The target is a DUF86 domain-containing protein from Alphaproteobacteria. The site considered here is a largely helical surface in its C-terminal half, and the binder is a helical miniprotein of 67 residues.

Target sequence: MVRDARPVATEILTRIEKLKRLRSAGPLDVSIGSDTRDIVERCIEVISEASRRLPEGLKAQHPEVPWRNVADIGNVLRHHYDGVIEPVLTDVVLYQIDVLERAVQRILLDLNRE

Starting binder: DRFEAVLEELARFAHESPEFRRALSEMLFGGDFDRFFAAYQEMSAGLDEPLSEAELRAVMDELLASQ

Predicted complex (target, then binder):
Amino acid sequence: MVRDARPVATEILTRIEKLKRLRSAGPLDVSIGSDTRDIVERCIEVISEASRRLPEGLKAQHPEVPWRNVADIGNVLRHHYDGVIEPVLTDVVLYQIDVLERAVQRILLDLNRE
Amino acid sequence: DRFEAVLEELARFAHESPEFRRALSEMLFGGDFDRFFAAYQEMSAGLDEPLSEAELRAVMDELLASQ
Repeated sequence: MVRDARPVATEILTRIEKLKRLRSAGPLDVSIGSDTRDIVERCIEVISEASRRLPEGLKAQHPEVPWRNVADIGNVLRHHYDGVIEPVLTDVVLYQIDVLERAVQRILLDLNRE
Repeated sequence: DRFEAVLEELARFAHESPEFRRALSEMLFGGDFDRFFAAYQEMSAGLDEPLSEAELRAVMDELLASQ
């Protein structure tokens, strides 16, 4: 177990908040080479890596999140598939991060009550 | 190569169809292969060599595998 999971959960939420600000600011331009694409990829990479550091016991309490896919997607984006991921990246930011956010918010609240 | 050719085709489908794009994102982030395969079947109905369920699953598993 990580010695303290609160910084890990906070990092995930901080990056989700940045993605939500981009989502609110207007249409996402996630074409290769755009500044927005770089920010989105970095946020997803940080979220993905941080999710792997969350204790398994906490993740098991939130089976609504597909933790394996979350853990893998950052690596996929970085190494293999700019072309195939680009068309869907906007949909991930618009529609998929909210389930993760709710779960991690609950995790952080539970940790703060201890 | 064949793996990359399949990925380019999936990307083309995602550009052409909002429904396929959503199904692909739900597969990649949400893990819903069955919905994704159904969307793939609809998009590939006119192709000469559409992937079988097993072949598409293998492509997606490879795409999601850690490095």

All structures here are computer models, and every effect on binding is predicted from them rather than measured. Each variant adds mutations to the working design, the best binder so far, and is compared with it. At first this is the starting binder, which has no reliable modelled position on the target.

## Variant 1

Against the target, the E26D + F29H + E62D variant is predicted to perform worse than the working design. The mutations shorten acidic side chains in binder helices 2 and 4 and make position 29 more polar. Neither design docks convincingly, so contacts cannot explain the decline.

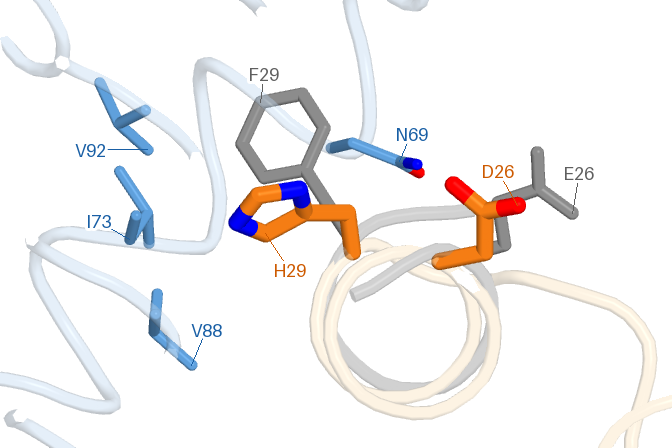
F29H and E26D near target Asn69, Ile73, Val88 and Val92, with the old binder laid onto the new pose, old side chains gray, new ones orange and target residues blue. Throughout, dashed lines are the polar contacts of just the one model drawn; the discussion ignores those that don't recur across predictions.

## Variant 2

For A14L + H15N + S25D, predicted affinity declines. Binder helix 1 gains a leucine and loses a histidine, while helix 2 gains a negative charge. There is still no dependable pose to interpret.

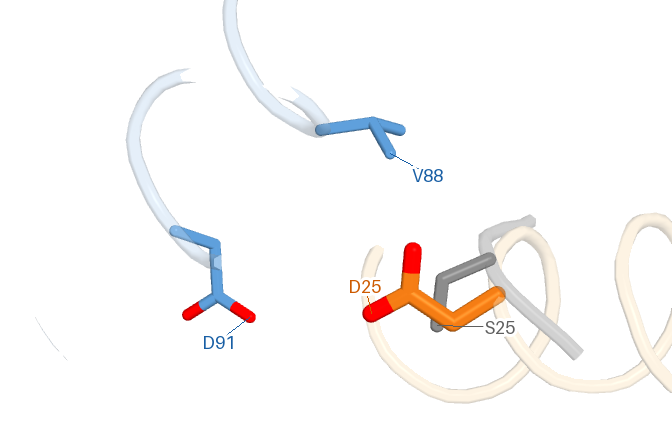
S25D near target Val88 and Asp91, with the old binder laid onto the new pose.

## Variant 3

Carrying A11G + R21G, the modelled complex appears about as stable as the working design's. Removing these side chains from helices 1 and 2 leaves the placement uncertain, and the starting binder stays in use.

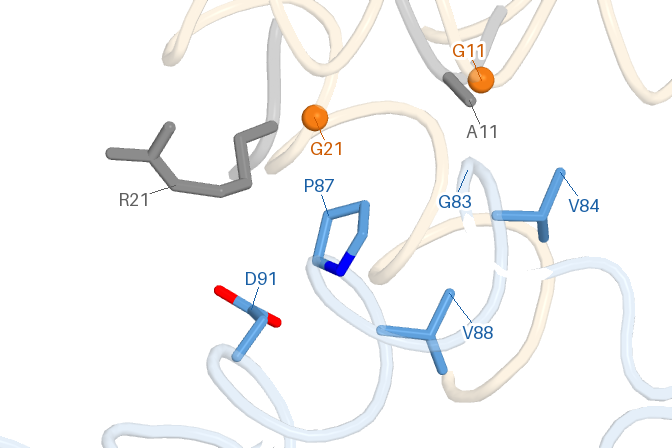
A11G and R21G with target Gly83, Val84, Pro87, Val88 and Asp91.

## Variant 4

With R22H + E26S + M27A, predicted binding improves, and a defined pose emerges. In binder helix 2, His22 hydrogen-bonds to target Asp91 and rests against Tyr95. Binder Ser26 hydrogen-bonds to target Gln96, and the backbone of binder Ala27 to target Asn69.

Each new side chain is shorter, which may let the helix approach closely, though the credit cannot be divided among them. This becomes the working design.

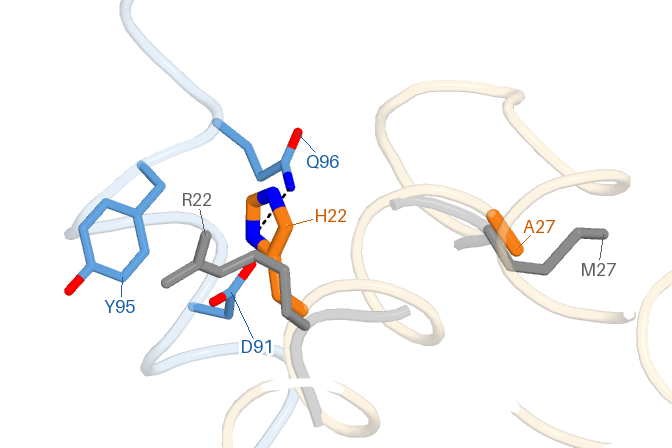
R22H and M27A with target Asp91, Tyr95 and Gln96.

## Variant 5

H22R + S26E + L63A weakens predicted affinity, and the pose becomes uncertain again. The reversions give up the hydrogen bonds of binder His22 and Ser26, while helix 4 loses Leu63, which made backbone hydrogen bonds with target Val76 and His79. The result is consistent with a need for compact side chains at 22 and 26, but L63A may contribute too.

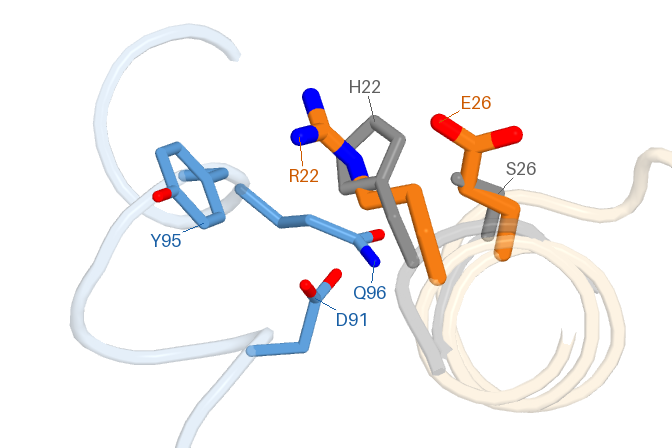
H22R and S26E with target Asp91, Tyr95 and Gln96.

## Variant 6

The S25G + L63M variant is predicted to outperform the working design. Binder Met63 packs against target Val76, Tyr81 and Val84, where leucine offered backbone hydrogen bonds. Binder Gly25 only grazes target Asp91 and Gln96, giving up serine's hydrogen bonds. Binder Arg21 trades its salt bridge with target Asp91 for packing on Thr90.

Flexible methionine plausibly fits this hydrophobic patch well enough to outweigh the polar losses. Both mutations are kept.

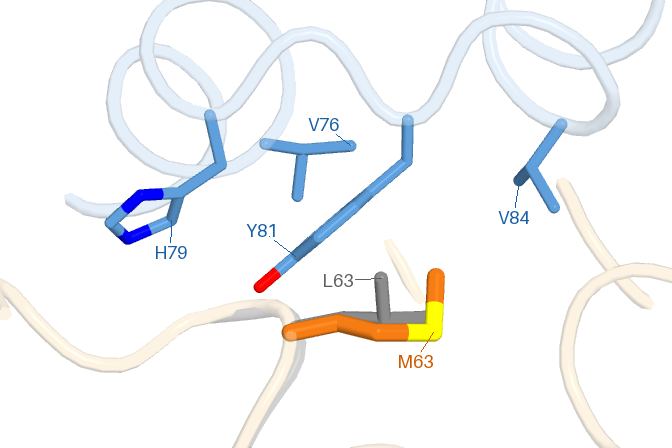
L63M with target Val76, His79, Tyr81 and Val84.

## Variant 7

For R21E + G31M + S66D, computed affinity drops. The binder's loops gain contact, Met31 with target Pro66 and Asn69, and Asp66 with target Asn75. However, binder Glu21 keeps target Pro87 but loses Thr90, and binder Ser26 loses its bond to target Gln96. A negative charge near target Asp91 may unsettle helix 2.

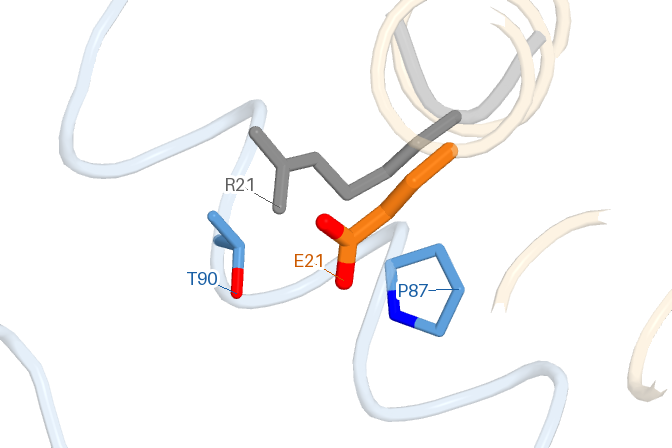
R21E with target Pro87 and Thr90.

## Variant 8

Carrying L24R + L28I, the modelled complex appears far less stable and has no trustworthy pose. Both binder leucines lay against target Val88. Arginine brings a charge to that greasy contact, and isoleucine branches closer to the backbone, so either could spoil the fit.

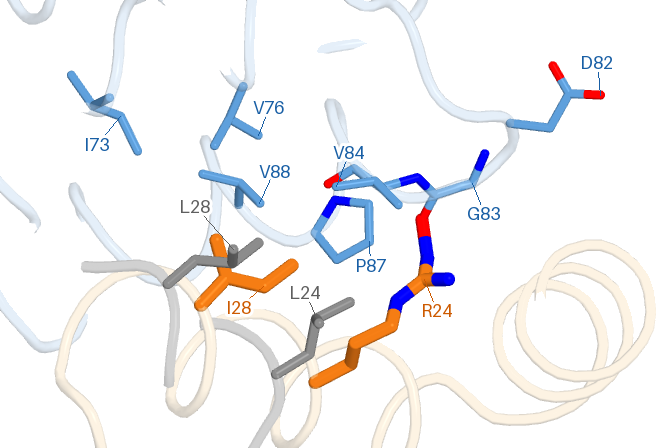
L28I and L24R with target Ile73, Val76, Val84, Pro87 and Val88.

## Variant 9

With H15P + H22E + M63F, predicted binding weakens sharply, and the binder no longer settles in place. Proline can disrupt helix 1, where binder His15 touched target Pro87. Binder Glu22 puts an acid where histidine bonded to acidic target Asp91, and a rigid ring replaces binder Met63. Any of these could be responsible.

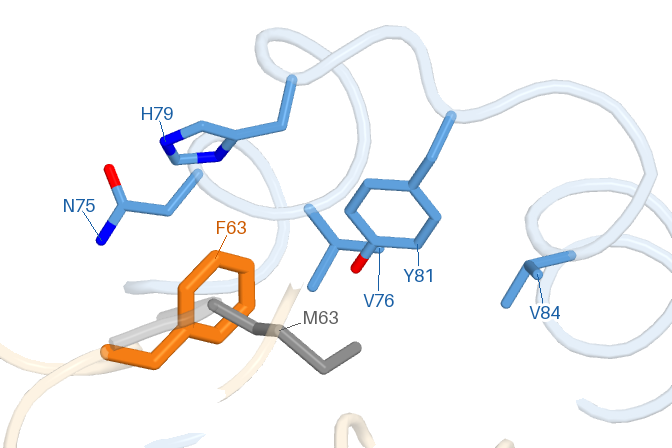
M63F with target Val76, His79, Tyr81 and Val84.

## Variant 10

A5R + M60I + L64A improves predicted affinity and is carried forward. Binder positions 5 and 60 make no lasting target contact before or after. Ala64, in helix 4, gives up leucine's packing on target Asp72 and Val76 but retains the backbone hydrogen bond to Asn75.

Binder Met63 gains a backbone bond to target His79, while binder Leu28 loses one to target Asn69. Less bulk may help helix 4 settle, although the contacts give no clear explanation.

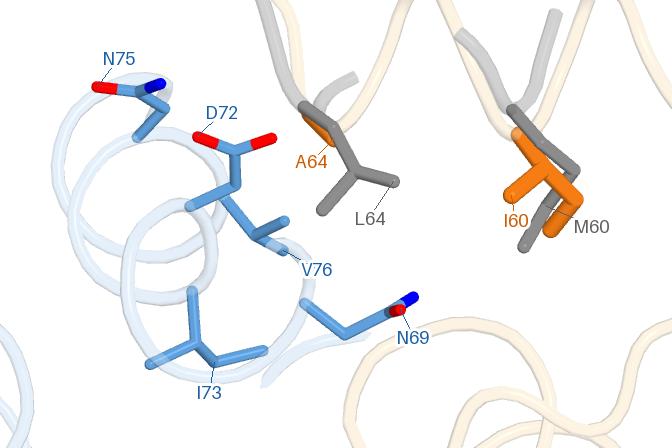
L64A and M60I with target Asp72, Ile73, Asn75 and Val76.

## Variant 11

The H22I + L28M + A64K variant is predicted to perform far worse than the working design. Binder Met28 preserves leucine's packing on target Val76 and Val88, and binder Lys64 adds contacts with target Asn69 and Val76. Binder Ile22 still meets target Tyr95 but cannot hydrogen-bond to Asp91 through its side chain.

The bonds from binder Ser26 and Ala27 also disappear. Extra contacts at 64 apparently cannot compensate for the loss of helix 2's polar network.

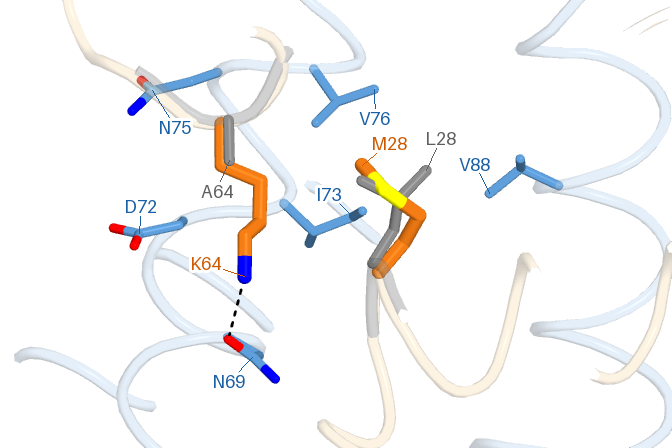
L28M and A64K with target Asn69, Asn75, Val76 and Val88.

## Variant 12

For S26E + A27M + M63L, predicted affinity falls steeply. Binder Glu26 replaces serine's bond to target Gln96 with a backbone bond to Asp91, while binder Met27 keeps the backbone bond to target Asn69. Binder Leu63 packs on target Val76 and His79 instead of Tyr81 and Val84. All three mutations restore starting residues, probably undoing earlier gains in fit.

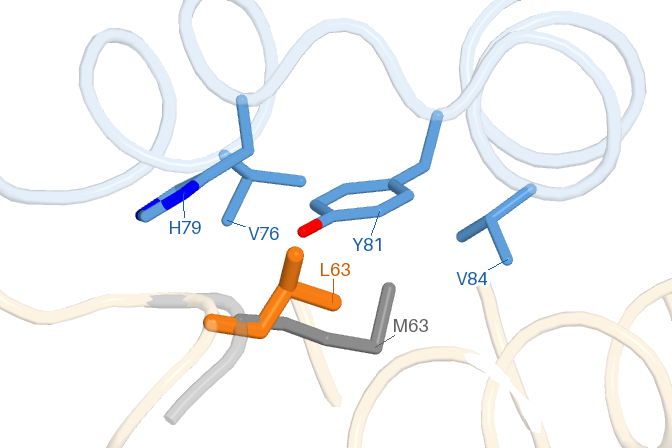
M63L with target Val76, His79, Tyr81 and Val84.

## Variant 13

Carrying A27Q + M63Y + A65Q, the modelled complex appears much less stable, and its pose is unresolved. Binder Ala27 and Ala65 made backbone bonds to target Asn69 and His79, respectively. Larger side chains may crowd such close approaches, and tyrosine may fit poorly where binder Met63 met target Tyr81 and Val84.

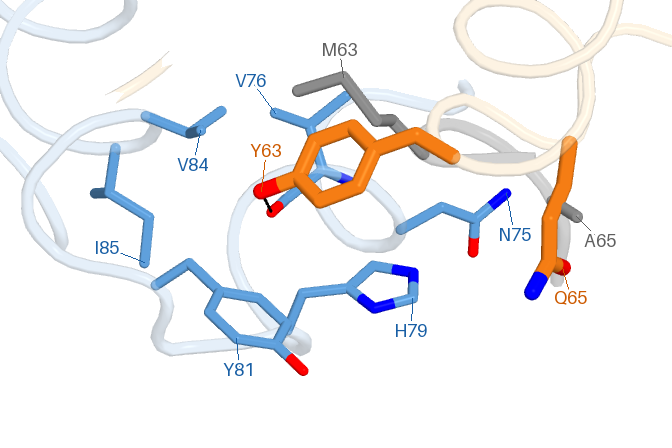
M63Y and A65Q with target Asn75, Val76, His79, Tyr81 and Val84.

## Variant 14

With E9Q + A11G + E62R, predicted binding strengthens. Binder Gly11 barely reaches target Gly83 and Val84, where alanine packed, and binder Gln9 and Arg62 have no steady target contacts. Binder Met63 loses target Tyr81, and the backbone bonds from binder Met63 and Ala65 to target His79 vanish.

These losses do not explain the gain, though a less negative binder might suit a site containing several acids. This is the new working design.

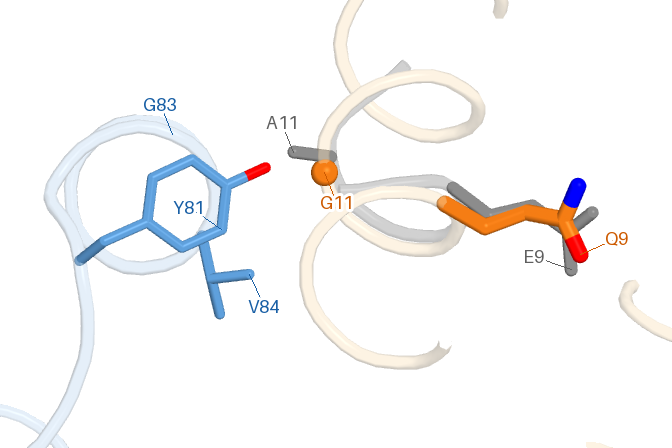
A11G and E9Q with target Tyr81, Gly83 and Val84.

## Variant 15

G11Y + L24F + F29I greatly weakens predicted affinity, leaving no credible pose. Binder Phe29 spanned target Val70, Ile73, Val92 and Gln96, a patch that isoleucine may be too small to cover. The new rings at binder positions 11 and 24 could also crowd target Val84 and Val88.

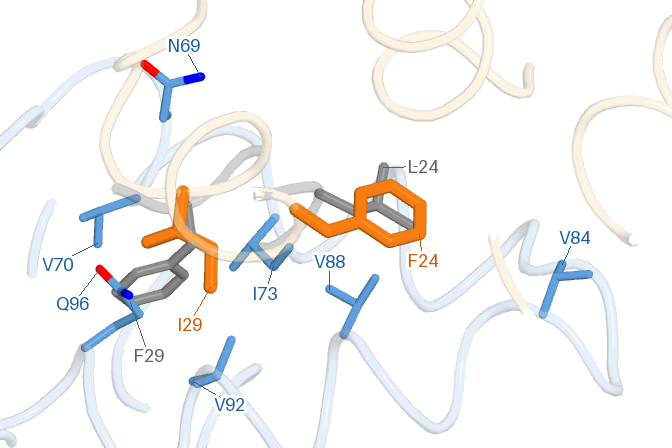
F29I and L24F with target Val70, Ile73, Val88, Val92 and Gln96.

## Variant 16

The E4R + F13W + D34E + E53R variant is predicted to bind better and becomes the working design. Only Arg4, in binder helix 1, makes steady target contact among the mutated residues, packing on Tyr81, which glutamate did not. Binder Met63 also regains target Tyr81, and binder Ala65 recovers its bond to target His79.

Arginine's long, flat-ended side chain suits an aromatic ring, but the other mutations may help through charge or folding.

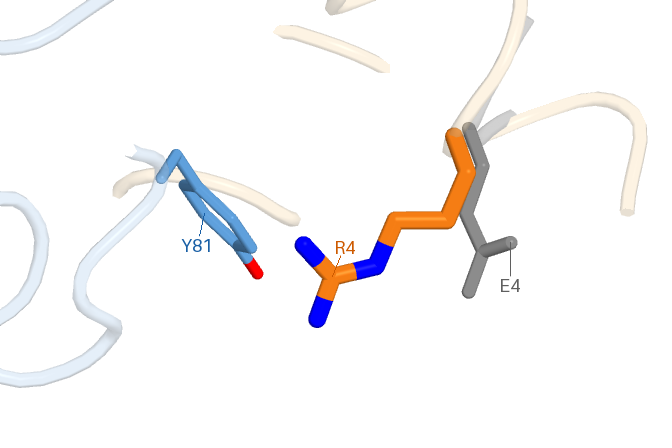
E4R with target Tyr81.

## Variant 17

For F29Y + G30R + G31R + M63F, predicted affinity declines heavily, and the model cannot place the binder reliably. Binder Tyr29 adds a hydroxyl where phenylalanine met a mostly hydrophobic patch. Arginines replace glycines that skirted target Pro66, possibly straining the turn after helix 2. As in variants 9 and 13, a ring at binder position 63 accompanies a large loss, though never as the only change.

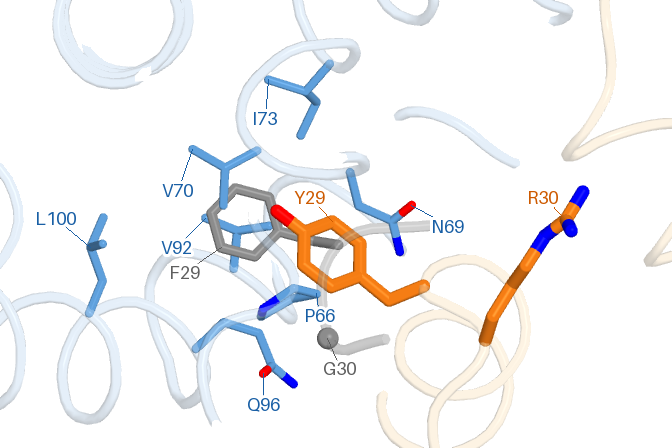
F29Y and G30R with target Pro66, Val70, Ile73, Val92 and Gln96.

## The final design

Variant 16 is the best overall, combining the mutations of variants 4, 6, 10, 14 and 16. It has a confidently modelled interface and is predicted to bind far better than the start.

Final binder: DRFRRVLEQLGRWAHESPEFRHALGSALFGGDFERFFAAYQEMSAGLDEPLSRAELRAVIDRMAASQ

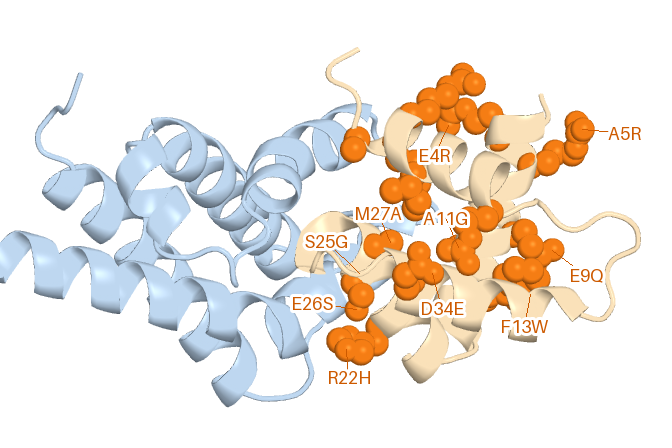
The final complex, with the target pale blue, the binder pale orange and side chains that differ from the start as orange spheres.

Because the mutations came in groups, individual preferences are inferences. The predictions favor a hydrophobic center on binder helix 2, with Leu24 against target Val88, Leu28 against Val76 and Val88, and Phe29 across Val70, Ile73 and Val92. Beside it, they favor compact side chains that allow hydrogen bonding: binder His22 to target Asp91, Ser26 to Gln96, and the Ala27 backbone to Asn69.

Binder Ala14, His15 and Arg21 cover target Pro87, while binder Phe3, Arg4, Leu7 and a flexible Met63 gather around target Tyr81. Small alanines at binder positions 64 and 65 suit backbone bonds to target Asn75 and His79.

The predictions argue against acids at binder positions 21, 22 and 26, charge or extra bulk at 24, replacing Phe29, long side chains at 27, and aromatic rings at 63. Preserving helix 2's packing and hydrogen bonds appears to matter more than adding contacts at the edges.